# Shaping a minibinder against a helical UPF0342 protein

The surface this minibinder covers is a set of helices and a connecting loop, with hydrophobic side chains lying among glutamines and charged residues. It belongs to the UPF0342 protein SAMN02745249_01401 from Carnobacteriaceae.

Target sequence: MANIYDTANQLEGELREAEQYKALAKAYEEIRADEAASEVLTEFQALQQTLYEKQQAGEEISEEEALQAQNVSGKMTENELTMELMEKERALNQVLNDINGIIMKPVQDIYQG

The starting binder, 63 residues in three helices: QSRAEFLMEYGESLLRRAEEEGDDEEHREAREAKEEAQRTGTPFAIIRFVTAAAIKLIRARRR

Modelled complex:
Amino acid sequence: MANIYDTANQLEGELREAEQYKALAKAYEEIRADEAASEVLTEFQALQQTLYEKQQAGEEISEEEALQAQNVSGKMTENELTMELMEKERALNQVLNDINGIIMKPVQDIYQG
Amino acid sequence: QSRAEFLMEYGESLLRRAEEEGDDEEHREAREAKEEAQRTGTPFAIIRFVTAAAIKLIRARRR
């Protein structure tokens, strides 16, 4: 009889084999092979980091920074490869959300019980 | 916790503060972005939400 941590490790392995995981990995590979898409994704990742740092420091973003964020987000929707990345991220997140819902059922049962 | 959870909290705080300045149609775009971010959970949707909420707060403060 496997303990819950062995089961979790098996789930990790099965997730790596899921079509949604492979599709996301391929979308990243395609972006890295394309100079324009790589630049857009890099810009977006820098934006994420900036907003995270602002929150951690208790700082607010300026109007200039917010407008820049809109511009970067627009670039993500204008490039075919970054659009595919976003679609594959959504698909994988749905799988992860479904799994989390299953895992949380016994905890929810306690609160209802 | 996760970066996504921190950014969602940031956006929600910004939207709440913007809503304290008035109840109007200007917040609809930010609320729609929030719903999309909650539904999808992707980094892109979350950043769009945070950005929309920030813009509404900035505009509300300039009254």

All structures and binding changes here are computed by a model, not measured. Mutations are always in the binder, and each variant is compared with the working design, the best so far.

## Variant 1

Q: What does p.Tyr10Phe + p.Phe44Glu do?

A: It is predicted to be damaging, and the pose changes. Binder residue 10 loses its hydroxyl and its hydrogen bond to the target's Glu59 backbone. Binder residue 44 gives up a largely hydrophobic patch around target Phe44, Met76 and Met86, and brings a negative charge near target Glu87. Either mutation could be responsible.

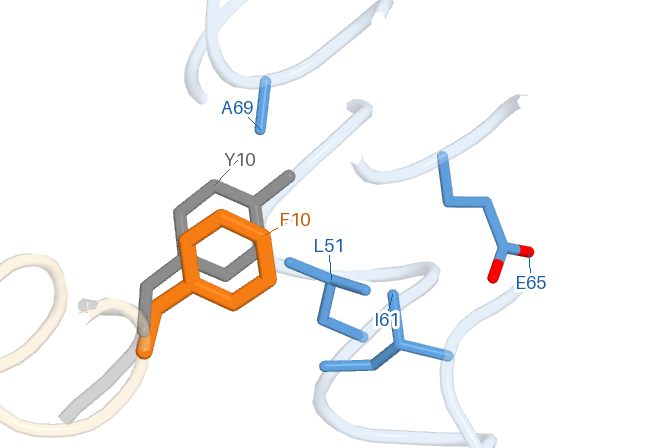
p.Tyr10Phe with the old binder laid onto the new pose: old side chain gray, new orange, and target Leu51, Ile61, Glu65 and Ala69 blue. Here and below, any dashes link polar atoms that lie close in one sampled model; the text goes by what most predictions agree on, which may be fewer bonds.

## Variant 2

Q: How does p.Val50Met + p.Ile58Tyr, in helix 3, fare?

A: It is expected to be a weaker binder. The methionine still meets target Leu51, and the tyrosine adds a hydrogen bond to the target's Ile61 backbone. However, binder Phe6 and Tyr10 lose their hydrogen bonds, suggesting that the added bulk disturbs the seating of helix 1.

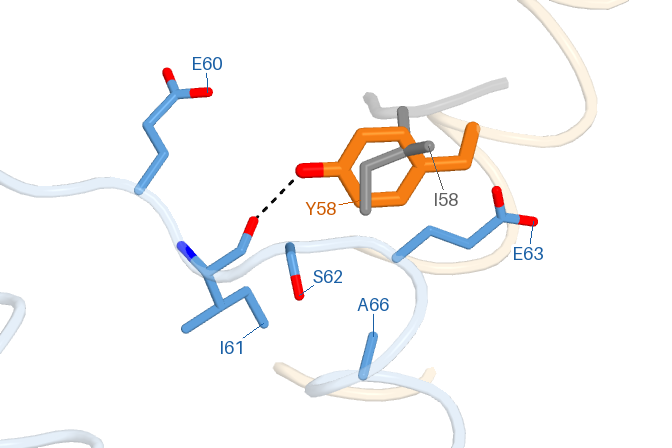
p.Ile58Tyr beside target Ile61, Ser62 and Glu63.

## Variant 3

Q: What follows from p.Pro43Tyr + p.Arg61Glu, at opposite ends of helix 3?

A: The pair is predicted to be tolerated, without gain. The tyrosine keeps proline's contact with target Phe44 and also reaches Gln48, while the charge reversal removes a salt bridge to target Glu60. The effects may cancel, or both may be small.

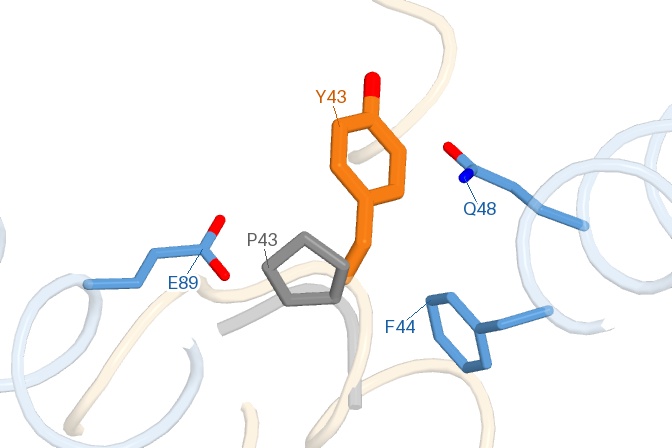
p.Pro43Tyr with target Phe44, Gln48 and Glu89.

## Variant 4

Q: Where does p.Phe6Tyr + p.Ile55Phe stand?

A: It is about level by the score. Binder residue 6 still rests against target Tyr52 and Gln55, though its backbone hydrogen bond goes. The new ring at binder position 55 adds target Leu67 to its neighbours, with no net benefit for the pair.

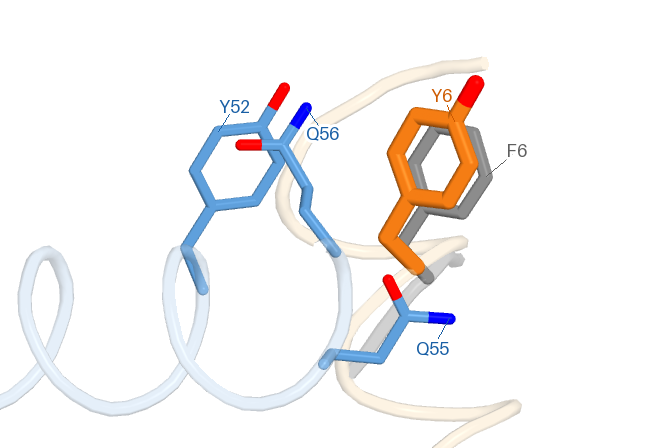
p.Phe6Tyr near target Tyr52, Gln55 and Gln56.

## Variant 5

Q: What happens with p.Arg61Gln alone?

A: Predicted binding is essentially unchanged. The salt bridge to target Glu60 disappears, and the glutamine finds no lasting partner. That bridge seems to contribute little, as is common where water competes for charged groups.

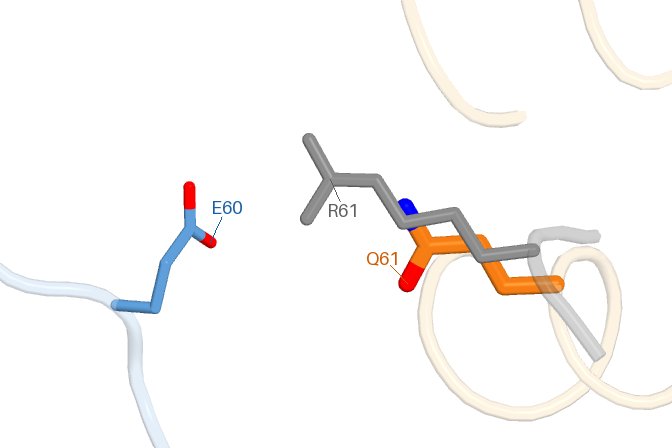
p.Arg61Gln and target Glu60.

## Variant 6

Q: How does helix 1 take p.Tyr10Arg + p.Arg17Lys?

A: The variant is predicted to bind more weakly. Binder Arg10 hydrogen-bonds to target Gln55 instead of the Glu59 backbone, and the lysine does not maintain the salt bridge to target Glu60. Binder Ala54 also leaves target Ile61, so a looser hold on the target's loop is a plausible cause.

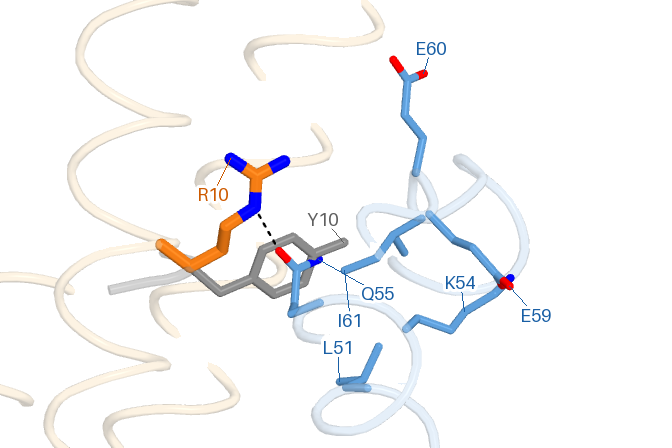
p.Tyr10Arg among target Gln55, Glu59, Glu60 and Ile61.

## Variant 7

Q: What should we expect of p.Thr42Asp + p.Ile58Leu?

A: It is inferior by the score. In the binder's loop, residue 42 trades packing against target Glu89 and Arg90 for a salt bridge to Arg90, and binder Thr40 loses its backbone hydrogen bond to target Asn93. The leucine still touches target Glu63. The loop looks the likelier cause, though neither mutation is tested alone.

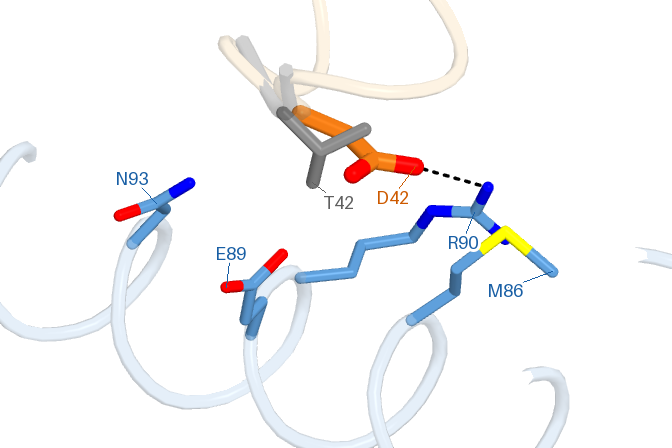
p.Thr42Asp facing target Glu89, Arg90 and Asn93.

## Variant 8

Q: What does p.Pro43Met + p.Thr51Ile do?

A: It is predicted to be advantageous, and both mutations enter the working design. The methionine touches target Gln48 as well as Phe44. The isoleucine sits against target Ala69 and Gln70 as threonine does, but has no hydroxyl to bury. Better hydrophobic packing may outweigh the loss of binder Phe6's backbone hydrogen bond, although the credit cannot be divided between the mutations.

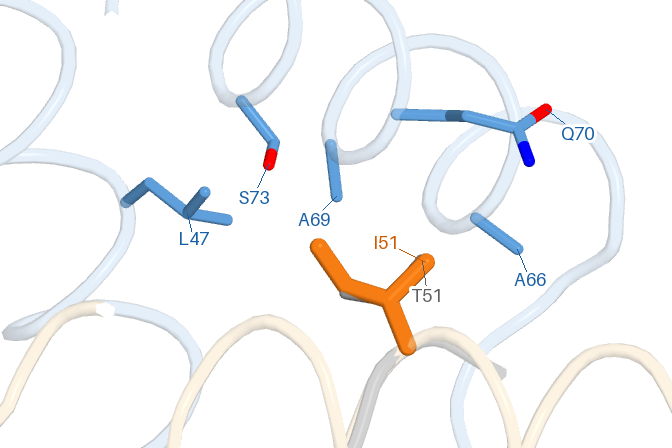
p.Thr51Ile with target Ala66, Ala69, Gln70 and Ser73.

## Variant 9

Q: How does p.Phe6Arg + p.Tyr10Phe compare?

A: It is expected to bind about equally well. The arginine keeps target Tyr52 but lets go of Gln55. The phenylalanine preserves the packing against target Lys54, Gln55 and Ile61 without the hydrogen bond to Glu59, so that bond appears dispensable here.

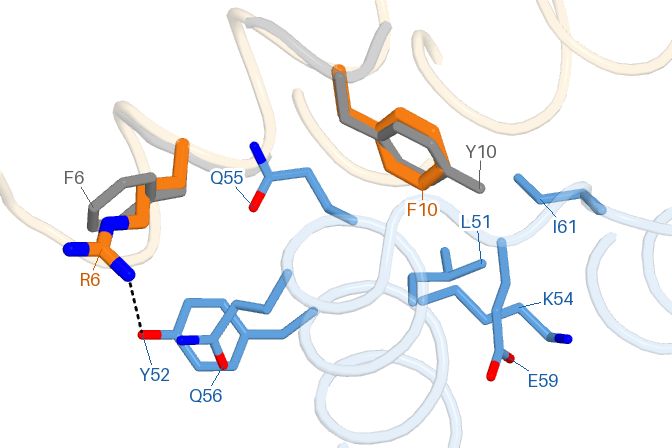
p.Phe6Arg + p.Tyr10Phe alongside target Tyr52, Lys54, Gln55 and Ile61.

## Variant 10

Q: What comes of p.Phe6Val?

A: The variant is predicted to bind more tightly and becomes the working design. Valine touches the same target residues as the ring, Tyr52 and Gln55, so the local contacts do not explain the gain. Elsewhere, binder Arg39 no longer lies close to target Arg90, which may ease a repulsion.

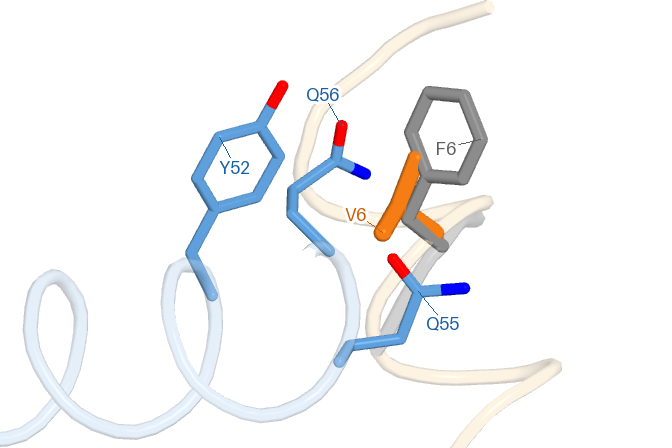
p.Phe6Val beside target Tyr52, Gln55 and Gln56.

## Variant 11

Q: What is the effect of p.Ile47Lys, in helix 3?

A: It is predicted to be severely damaging. The isoleucine nestles among target Phe44, Leu47, Gln48 and Leu51, whereas with lysine the binder cannot be placed reliably at all. The likely reason is the cost of burying a charge in a mostly hydrophobic patch.

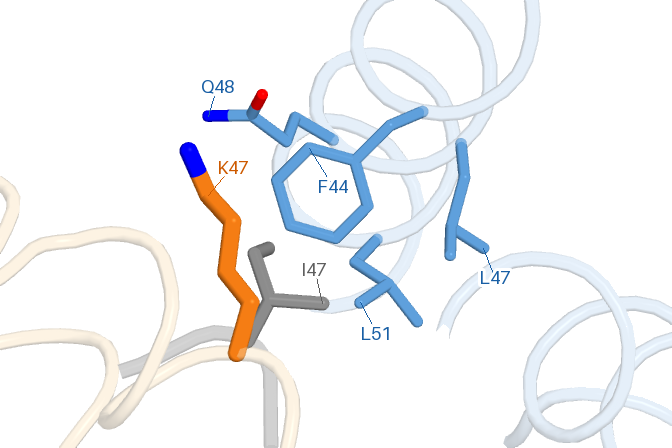
p.Ile47Lys with target Phe44, Leu47, Gln48 and Leu51.

## Variant 12

Q: How does p.Phe44Trp turn out?

A: It is predicted to be tolerated, with no advantage. Tryptophan retains the contacts with target Phe44, Met76, Thr77 and Met86 and adds hydrogen bonding to Ser73. Binder Val50 meanwhile parts from target Leu51, perhaps offsetting the addition.

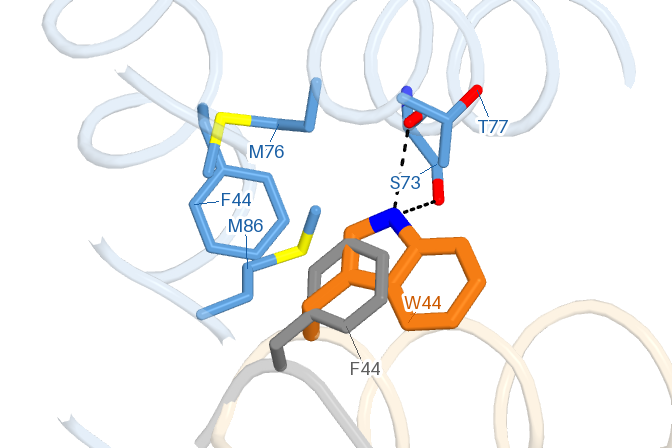
p.Phe44Trp among target Phe44, Ser73, Met76, Thr77 and Met86.

## Variant 13

Q: What about p.Tyr10Leu + p.Arg48Lys?

A: The score hardly moves. Leucine lies against target Leu51 and Gln55, giving up tyrosine's contacts with target Lys54, Glu59 and Ile61. Binder residue 48 only grazes the target near Ser73 with either side chain, so little is probably at stake in that swap.

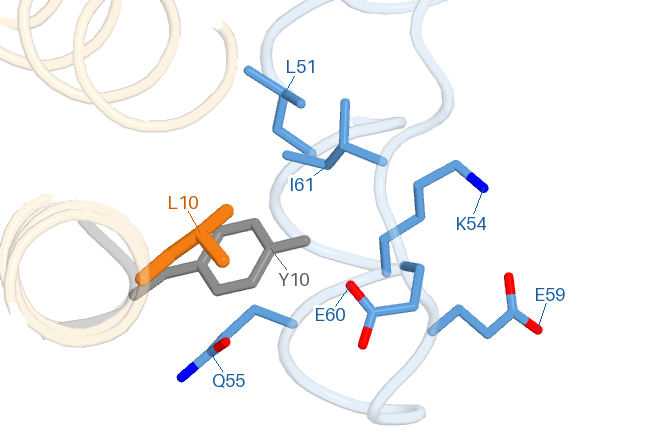
p.Tyr10Leu near target Leu51, Lys54, Gln55 and Ile61.

## Variant 14

Q: Where does p.Phe44Asp lead?

A: It is predicted to be tolerated. Of the ring's contacts, aspartate keeps only target Met86, but binder Arg48 now hydrogen-bonds to target Ser73 and may compensate. This cautions against blaming variant 1 simply on a negative charge at binder position 44.

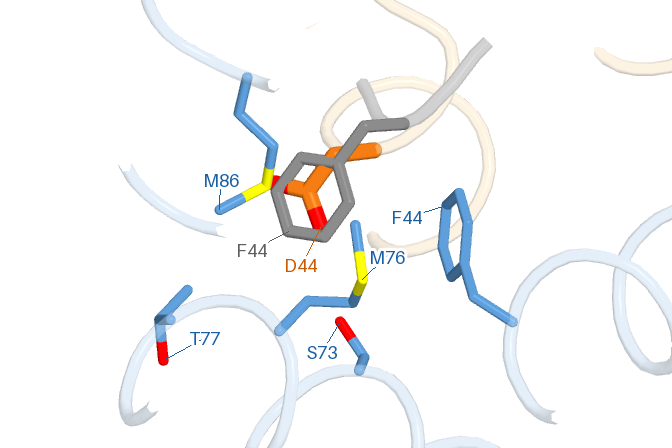
p.Phe44Asp with target Phe44, Ser73, Met76 and Met86.

## Variant 15

Q: How does p.Tyr10Leu + p.Ile51Ser fare?

A: Predicted binding stays about the same. Leucine touches target Gln55 and Ile61, while serine hydrogen-bonds to the target backbone at Ala66 and Gln70. Those bonds may balance the packing that binder Ile47 and Val50 lose at target Leu51. Binder position 51 apparently need not be hydrophobic.

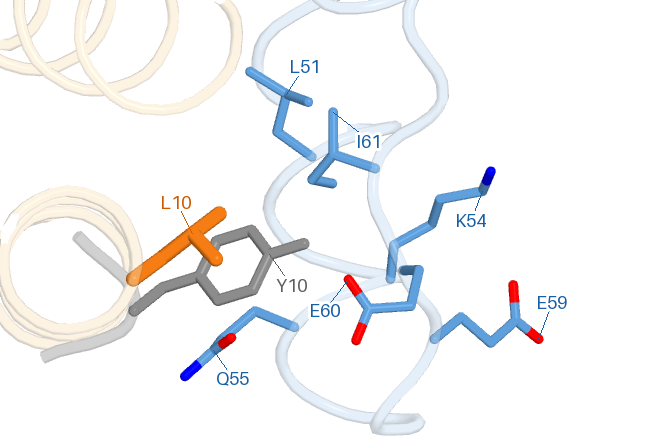
p.Tyr10Leu beside target Gln55, Glu59 and Ile61.

## Variant 16

Q: What happens with p.Phe44Leu?

A: It roughly ties with the working design by the score. Leucine covers much the same target patch, exchanging Thr77 for Ser73, and binder Val50 loses touch with target Leu51. An aromatic ring again seems optional here.

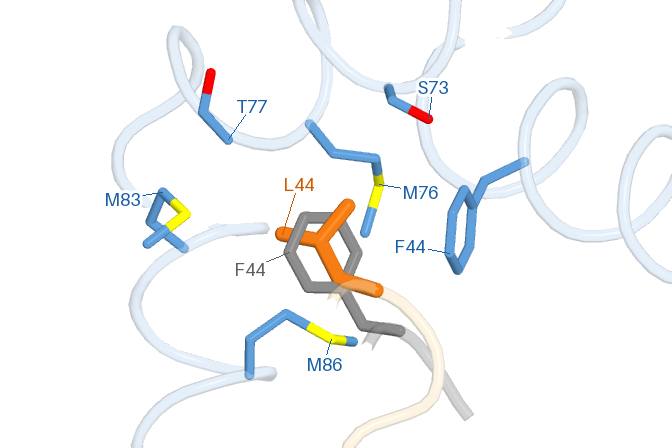
p.Phe44Leu facing target Phe44, Ser73, Met76 and Met86.

## Variant 17

Q: What does p.Tyr10Leu + p.Met43Ile bring?

A: It is expected to be neither a stronger nor a weaker binder. Leucine meets target Leu51, Gln55 and Ile61 but cannot make tyrosine's hydrogen bond. Isoleucine touches target Phe44 and Gln48, where the working design's methionine now touches only Gln48. Both seem to offer comparable packing, and neither is kept.

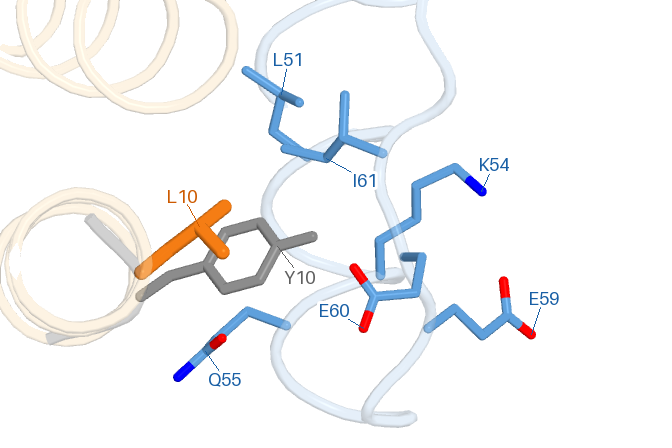
p.Tyr10Leu among target Leu51, Gln55 and Ile61.

## The resulting design and what the target wants

The best design is variant 10, carrying p.Phe6Val + p.Pro43Met + p.Thr51Ile. It is predicted to bind far more tightly than the starting binder, with a confidently modelled interface.

Final sequence: QSRAEVLMEYGESLLRRAEEEGDDEEHREAREAKEEAQRTGTMFAIIRFVIAAAIKLIRARRR

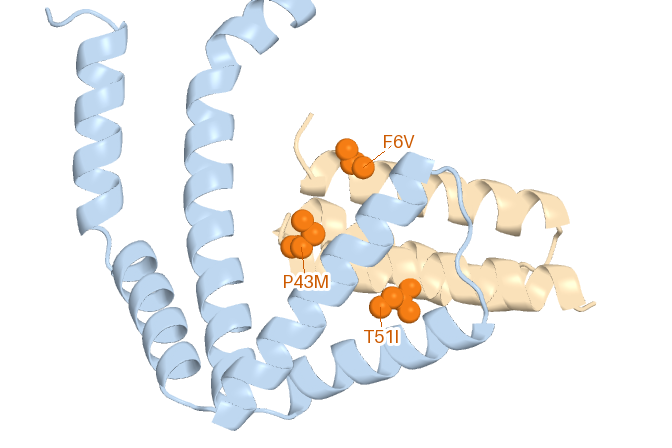
The final complex, with the target pale blue, the binder pale orange and the side chains that differ from the start as orange spheres.

The predictions favor a hydrophobic face on binder helix 3, centred on Ile47 against target Phe44, Leu47 and Leu51. On either side, binder Met43 and Ile51 are favored as a pair, although isoleucine at 43 and a hydrogen-bonding serine at 51 are each tolerated alongside leucine at 10.

On binder helix 1, the predictions prefer compact valine to phenylalanine at position 6, against target Tyr52 and Gln55. Binder position 10 accepts tyrosine, phenylalanine or leucine near target Gln55, depending on the accompanying mutations. Binder position 44 takes aromatic residues, leucine or even aspartate, and the salt bridge from binder Arg61 appears optional.

Above all, the predictions argue against lysine at binder position 47. Less certainly, because the evidence comes from paired mutations, they disfavor extra bulk at 50 and 58, arginine at 10 with lysine at 17, aspartate at 42 with leucine at 58, and phenylalanine at 10 with glutamate at 44. Several of these gain a hydrogen bond or salt bridge yet are predicted to bind more weakly, so weigh any new contact against those lost across the whole interface.